# Shaping a minibinder against a helicase domain

The starting design is a helical minibinder of 88 residues that lays its first two helices against a helicase C-terminal domain-containing protein from Bacillaceae.

Target sequence: MMIPMMVPKTKEYIKFRKTGIVTIEGCELVGDTSLTKRLYSRMLCGHYNRDKLQTFGDLASSTKDRLIVFYNFNEELNSLKQITAELERPISEVNGHVKDLFAYENDSDSITFIQYQAGAMGLNLQKANKVVFFTLTDKSELYEQAKKRIHRIGQNRTCFYYLMMCCDSVEEAILQTLNQRKDFTDELFDECKV

Starting design: DDLEEEFLRLVARWLKLAIEQLPEMSEEVFREAVEQAFQIMIKWAERHGIDSRDWEKEMRKYLDKLLSKHKRFGPRRDDDDDDSDEDE

A model of the two together, with the target as the first chain:
């Protein structure tokens, strides 16, 4: 079951889309290419969106069930781990640097952070029936693989997919593209008016 | 006020998507998912100074109306055709 968790985009997102430059949390983000514009627009919908981070905290505290959380950027992982530490939940993580499934395997209330690229490793995460997409990948194959981590032979429970998104933002355009089983490209981003 | 309008639009989009999934799950699972989503949305509204009580009451009433008319959850069976609404 796909459950959208919508939050408003920030004033910093709106400024960046209009001007190509914004300062947030002491960082200056300069979108001088299609790639940097796309990258920073996605980051402004992620860890730079406090409402999204707080909504993740509310989602995580609403259940004692295992959660699988997909993310893209290292900054997202850092912010998500800070929130999870406040909830006193045991943590696992899987990315290009770490493969730690100890809490996932041993604790029924664990939260496991998986970078989308690591999701291509064919992990079997059937102990969980709840997935959170904190941000979306721009790669259709990675998105489809992420959905399959908990929905495999042997899963008897309904699978819940919490899709966290900024309303009227690049994240909606990414989702539309992924639903067509296409990758979100610089060309599609340049045509995106949000 | 613009934020409250955007919030109501978000809730409406969620309900539309949830209703489309009614045939594929049990009523218990659906009600749990809806309740969890509403509690998260209430917390978000309260953080932004939006009084969530009026919209929540309306949306719960709308949901109850839909569920009272929807006599089945889960996948359709071979001879299931929804003609129970036609007998009324």

Both helices meet the target's largely hydrophobic opening strand, Met1 to Val7. Helix 1 also reaches target Cys167, Asp168 and Glu172, while helix 2 runs along the target helix bearing Asp51, Asp58 and Ser62. Every structure and outcome here is a computed prediction, untested by experiment. Each mutant is made from, and compared with, the best design so far, called the working design.

## Helix 2 and the target's acidic helix

What does W44L do, replacing a binder tryptophan that rests on target Pro8? Predicted binding is greatly improved, and the mutant becomes the working design. Leu44 sits against target Val7 and Asp51, while binder Phe7 takes up Pro8. The smaller side chain probably fits better between the target's strand and helix.

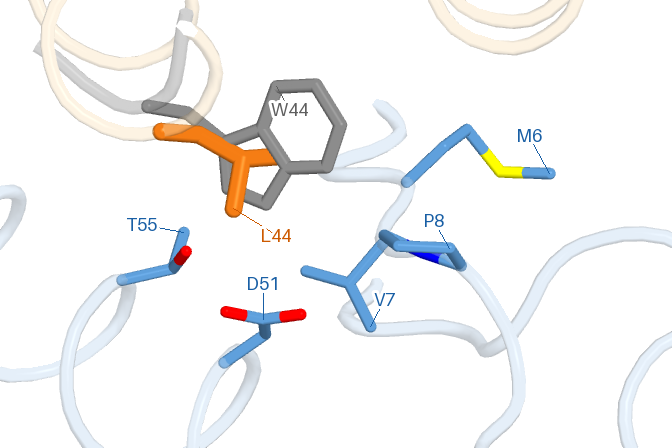
W44L near target Val7, Pro8 and Asp51, with the old side chain gray, the new one orange and target residues blue. Each close-up shows one of several predicted models, with close polar atoms joined by dashes; the discussion ignores those that don't recur across predictions.

How about R47I, one turn along, where the arginine touches target Gln54 and forms a salt bridge with Asp58? The mutant ranks lower and is dropped. Ile47 keeps Gln54 but loses Asp58 without finding another partner. That may be the cost, even though binder Lys43 now pairs with Asp58.

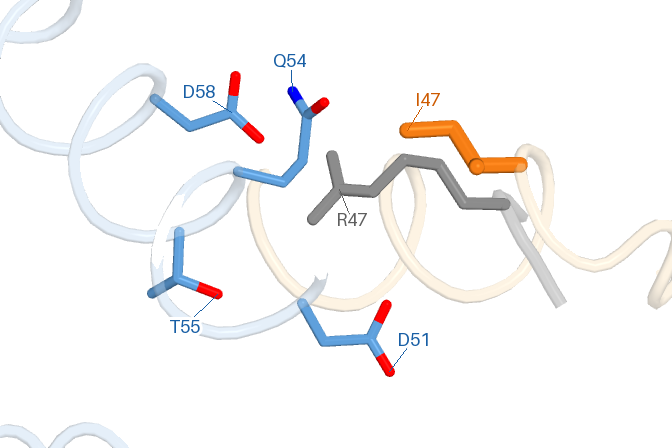
R47I beside target Gln54 and Asp58.

## Helix 1 and the patch around target Cys167

What follows from L10I/R13K/D64N? Binder Leu10 touches target Met6, Val7 and Cys167, Arg13 pairs with target Asp168 and Glu172, and Asp64, in helix 3, makes no lasting contact. The set is predicted to be neutral and is not kept. Ile10 trades Val7 for Pro8 and Lys13 preserves the salt bridges, so similar chemistry seems to do a similar job.

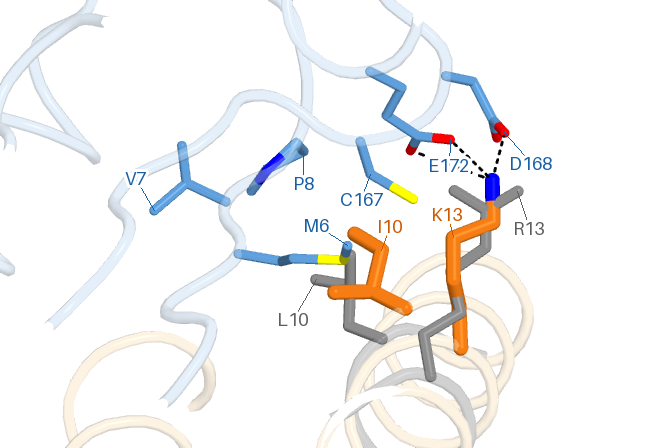
L10I and R13K among target Met6, Pro8, Cys167, Asp168 and Glu172.

Does it matter if L10V alone shortens the side chain lying on target Met6, Val7 and Cys167? Predicted binding is essentially unchanged, and Leu10 stays. Valine holds the same partners and adds target Pro8, suggesting that this patch accepts several aliphatic shapes.

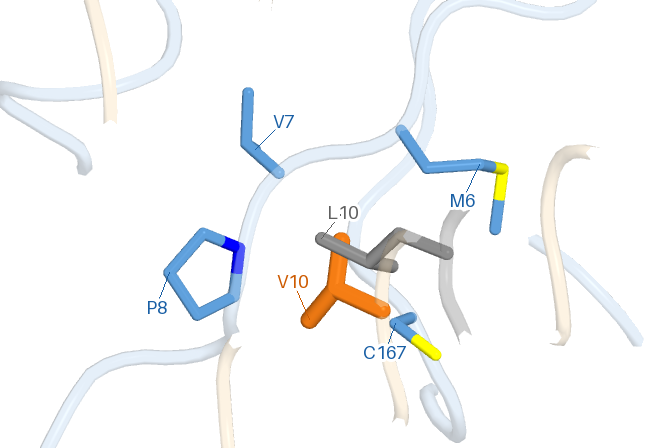
L10V with target Met6, Val7, Pro8 and Cys167.

## The binder's loop and the start of the target strand

What happens with D2P/M25V/A37Q? Of these binder residues, only Met25, in the loop after helix 1, steadily touches the target, at Met1. The combination is computed to be favorable and is carried forward. Val25 stays on Met1, and Gln37 reaches from helix 2 to target Ile3 and Met5. That added reach could explain the gain, though no replacement is tested alone.

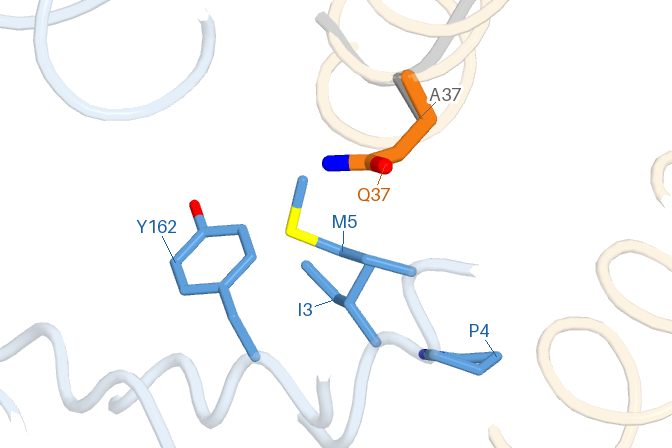
A37Q beside target Ile3, Pro4 and Met5.

And L22N, at a loop position with no stable hold on the target? It scores above the working design and takes its place. Asn22 lies against target Met1 and Met2 and hydrogen-bonds to the Met2 backbone. A strand's exposed backbone offers polar partners even among greasy side chains, which probably suits a small amide.

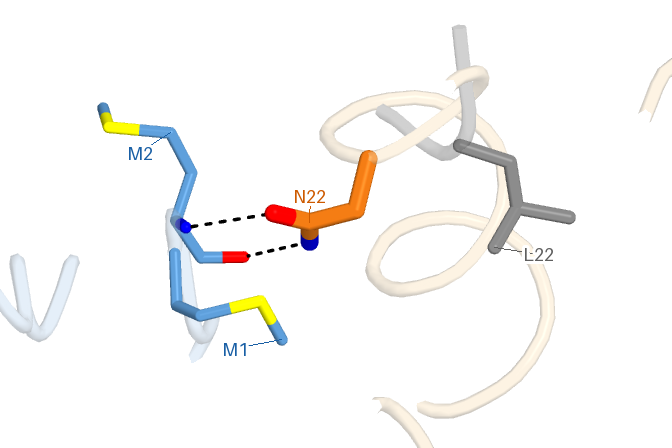
L22N near target Met1 and Met2, with the old binder superimposed on the new pose.

## Along the face of helix 1

How does L17H/A18E/A33N fare? Binder Leu17 nestles among target Pro4, Met165 and Leu175, while Ala18 touches target Pro4 and Ala33 target Met1. Predicted binding is sharply reduced, and the mutant is discarded. Those contacts survive, and His17 even hydrogen-bonds to target Glu172, but helix 2 loses hydrogen bonds to target Gln54, Thr55 and Ser62. Burying polar groups against hydrophobic surface may be costly, though the blame cannot be apportioned.

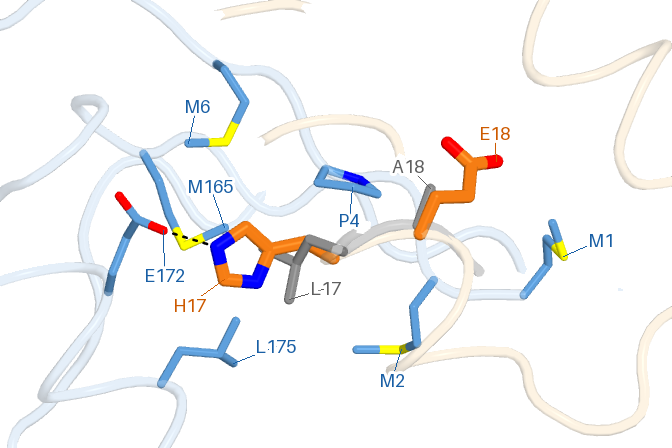
L17H and A18E near target Pro4, Met165, Glu172 and Leu175.

What of L10Y/R13V/V25I? Binder Leu10 now spans target Met6, Val7, Pro8 and Cys167, Arg13 bridges to target Asp168 and Glu172, and Val25 touches target Met1. The set is predicted to be deleterious and is left behind. Ile25 keeps Met1, but Tyr10 loses Met6 and Val7, and Val13 retains only Cys167. Either the bulky ring or the abandoned acids could be responsible.

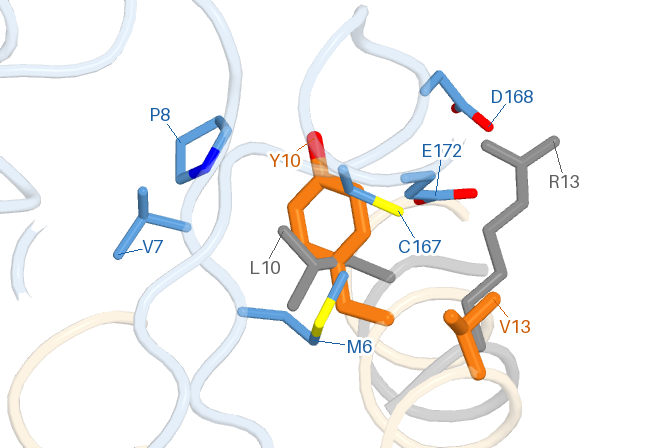
L10Y and R13V with target Met6, Val7, Cys167, Asp168 and Glu172.

Where does E6M/L10M/M59L land? It changes the same Leu10, plus binder Glu6 and Met59, which lack steady target partners. It ranks higher and becomes the working design. Met10 keeps leucine's partners and binder Phe7 gains target Pro8, while the other new residues make no consistent contact. A flexible methionine may fit more comfortably, but the contacts do not clearly explain the gain.

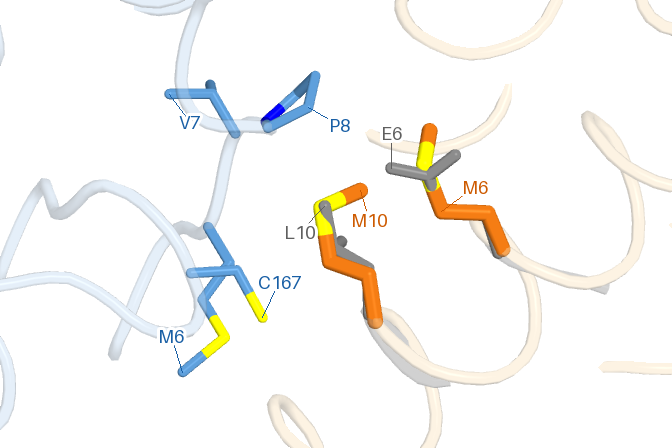
L10M and E6M near target Met6, Val7, Pro8 and Cys167.

What is the effect of R13Q/A18Q/V29S? Binder Arg13 holds its salt bridges and touches target Met6 and Cys167, Ala18 sits on target Pro4, and Val29 grazes target Met1. The mutant scores below the working design and is set aside. Gln18 adds a hydrogen bond to the target's Met2 backbone, but Gln13 keeps only Cys167. Losing touch with the acidic patch plausibly outweighs the new bond.

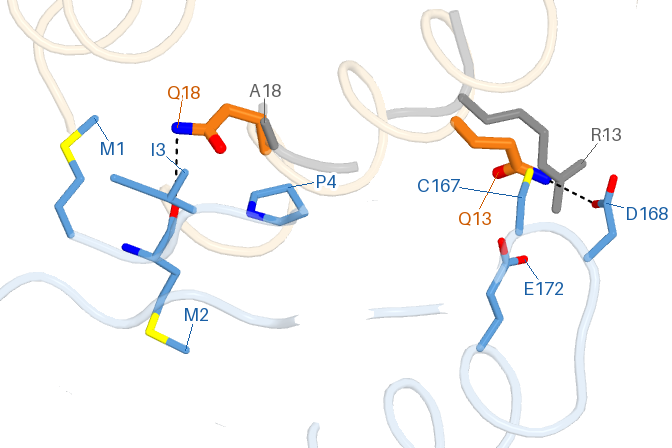
R13Q and A18Q with target Met2, Pro4, Cys167, Asp168 and Glu172.

## Helix 2 and the loop leading into it

How does helix 2 respond to I40M/L44Y/R47T? Its Ile40 lies on target Met5, Asp58 and Leu59, its Leu44 on Val7, Pro8 and Asp51, and its Arg47 on Gln54 and Asp58. The combination is computed to be strongly unfavorable and is not adopted. Met40 keeps its partners, Tyr44 hydrogen-bonds to Asp51 but loses Val7, and Thr47 disengages. A large ring may fit poorly at 44, as tryptophan seemed to, with the loss at 47 perhaps adding to the damage.

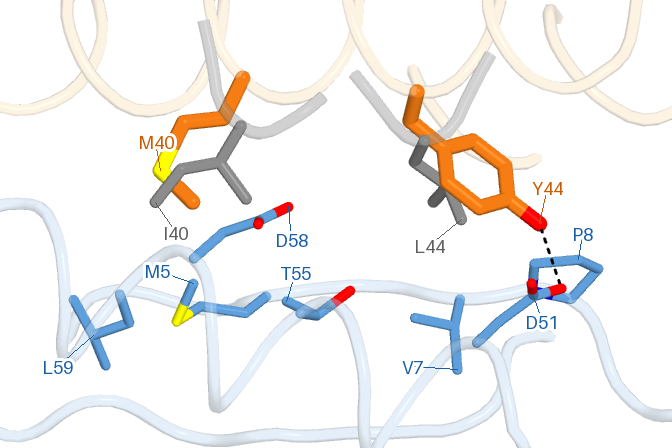
I40M and L44Y beside target Met5, Val7, Asp51, Asp58 and Leu59.

What if N22L restores the original leucine where asparagine meets target Met1 and Met2? Predicted binding is reduced, so Asn22 stays. Leucine again finds no lasting contact, and although binder Gln21 picks up the bond to the Met2 backbone, that apparently does not compensate. Swaps in both directions now favor asparagine.

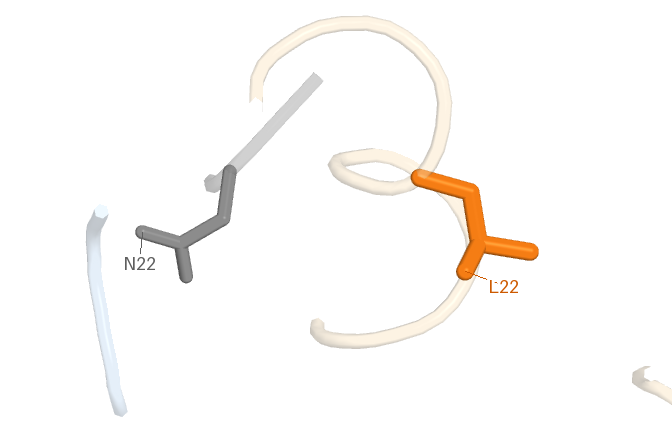
N22L, with the old binder superimposed on the new pose.

## The target strand and its polar surroundings

What comes of W14Q/A18T/V29L/E35K? Binder Trp14 covers target Pro4 and Met6 and hydrogen-bonds to the Pro4 backbone. Binder Ala18 touches Pro4, Val29 skims target Met1, and Glu35 has no regular partner. The set is predicted to be beneficial and joins the working design. Gln14 bonds to the target's Met6 backbone instead, Thr18 stays on Pro4, and Leu29 settles against target Met1 and Phe160. Binder Gln36 also regains hydrogen bonds to target Ser62 and Tyr162. Fuller packing and rearranged bonds may both contribute.

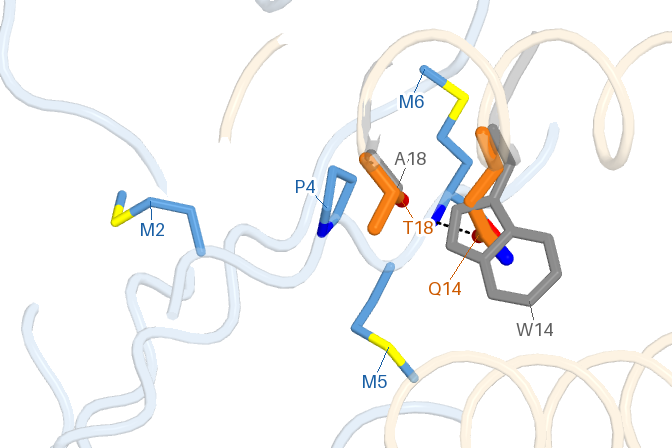
W14Q and A18T along target Met2, Pro4, Met5 and Met6.

Does R13K/L29E/Y62E shift the balance? Binder Arg13 pairs with target Asp168 and Glu172, Leu29 rests on target Met1 and Phe160, and Tyr62 makes no sustained contact. The mutant ranks about level and is not kept. Lys13 maintains the salt bridges, while Glu29 only brushes Met1, which cautions against crediting Leu29 alone for the previous gain.

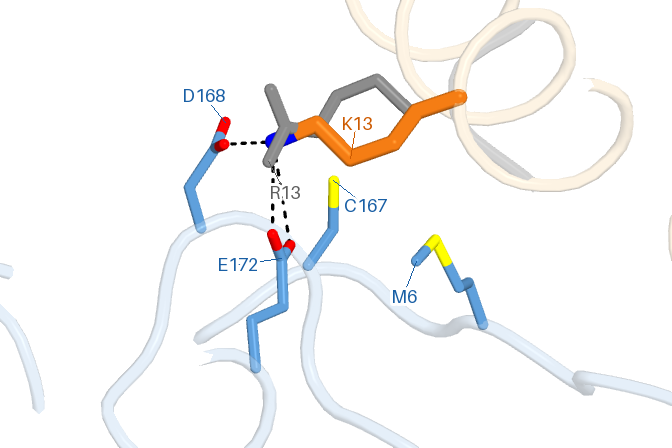
R13K with target Met6, Cys167, Asp168 and Glu172.

What about Q21L/K43A/R76A? Binder Gln21 touches target Met2 and hydrogen-bonds to Asn179, Lys43 leans on target Asp58, and Arg76 has no settled partner. Predicted binding is about unchanged, and the working design stands. Leu21 lies on target Met2 and Pro4, and Ala43 hardly reaches Asp58. New packing may offset the losses, or these contacts may matter little.

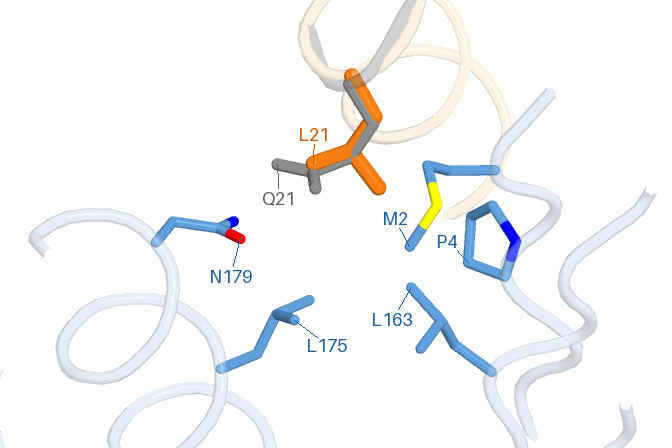
Q21L near target Met2, Pro4 and Asn179.

How does R13H/T18Q/R47F compare? It replaces the binder arginines that bridge to target Asp168, Glu172 and Asp58, and the threonine on target Pro4. It is predicted to be neutral and is not carried forward. His13 hydrogen-bonds to Glu172, Gln18 stays on Pro4, and Phe47 finds target Arg50. The salt bridges thus appear replaceable when the new side chains make contacts of their own.

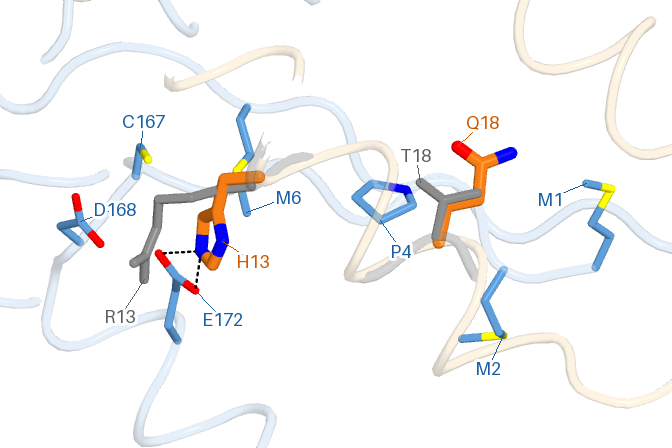
R13H and T18Q with target Pro4, Met6, Cys167 and Glu172.

## What this target wants

The best design overall ranks far above the start and carries D2P/E6M/L10M/W14Q/A18T/L22N/M25V/V29L/E35K/A37Q/W44L/M59L.

Final design: DPLEEMFLRMVARQLKLTIEQNPEVSEELFREAVKQQFQIMIKLAERHGIDSRDWEKELRKYLDKLLSKHKRFGPRRDDDDDDSDEDE

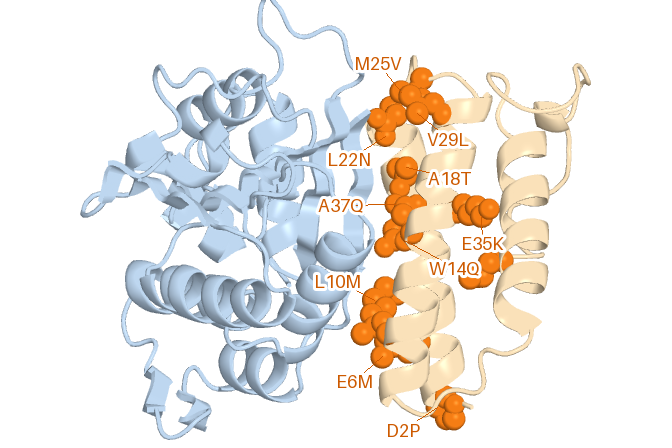
The final complex, with the target pale blue, the binder pale orange and side chains that differ from the start as orange spheres.

The predictions favor a binder that covers the target's opening strand with moderately sized hydrophobic side chains and offers amides to its backbone. The clearest evidence, from single replacements, supports binder Leu44 against target Val7 and Asp51, and binder Asn22 at the target's Met2 backbone. In the final model, binder Gln14 and Gln37 also bond to the strand's backbone, though both arrived alongside other changes.

Binder position 10 accepts leucine, isoleucine, valine or methionine. Binder Leu17 and Ile40 supply further hydrophobic packing, and Gln36 bonds to target Ser62 and Tyr162. Position 13 does best when it reaches target Glu172, as arginine, lysine and histidine do, while position 47 seems to need a partner beyond target Gln54.

The predictions disfavor tryptophan at binder position 44, leucine at 22 and isoleucine at 47. With less certainty, because the replacements came in groups, they also argue against tyrosine at 10 or 44, valine or glutamine at 13, threonine at 47, and making 17, 18 and 33 polar together.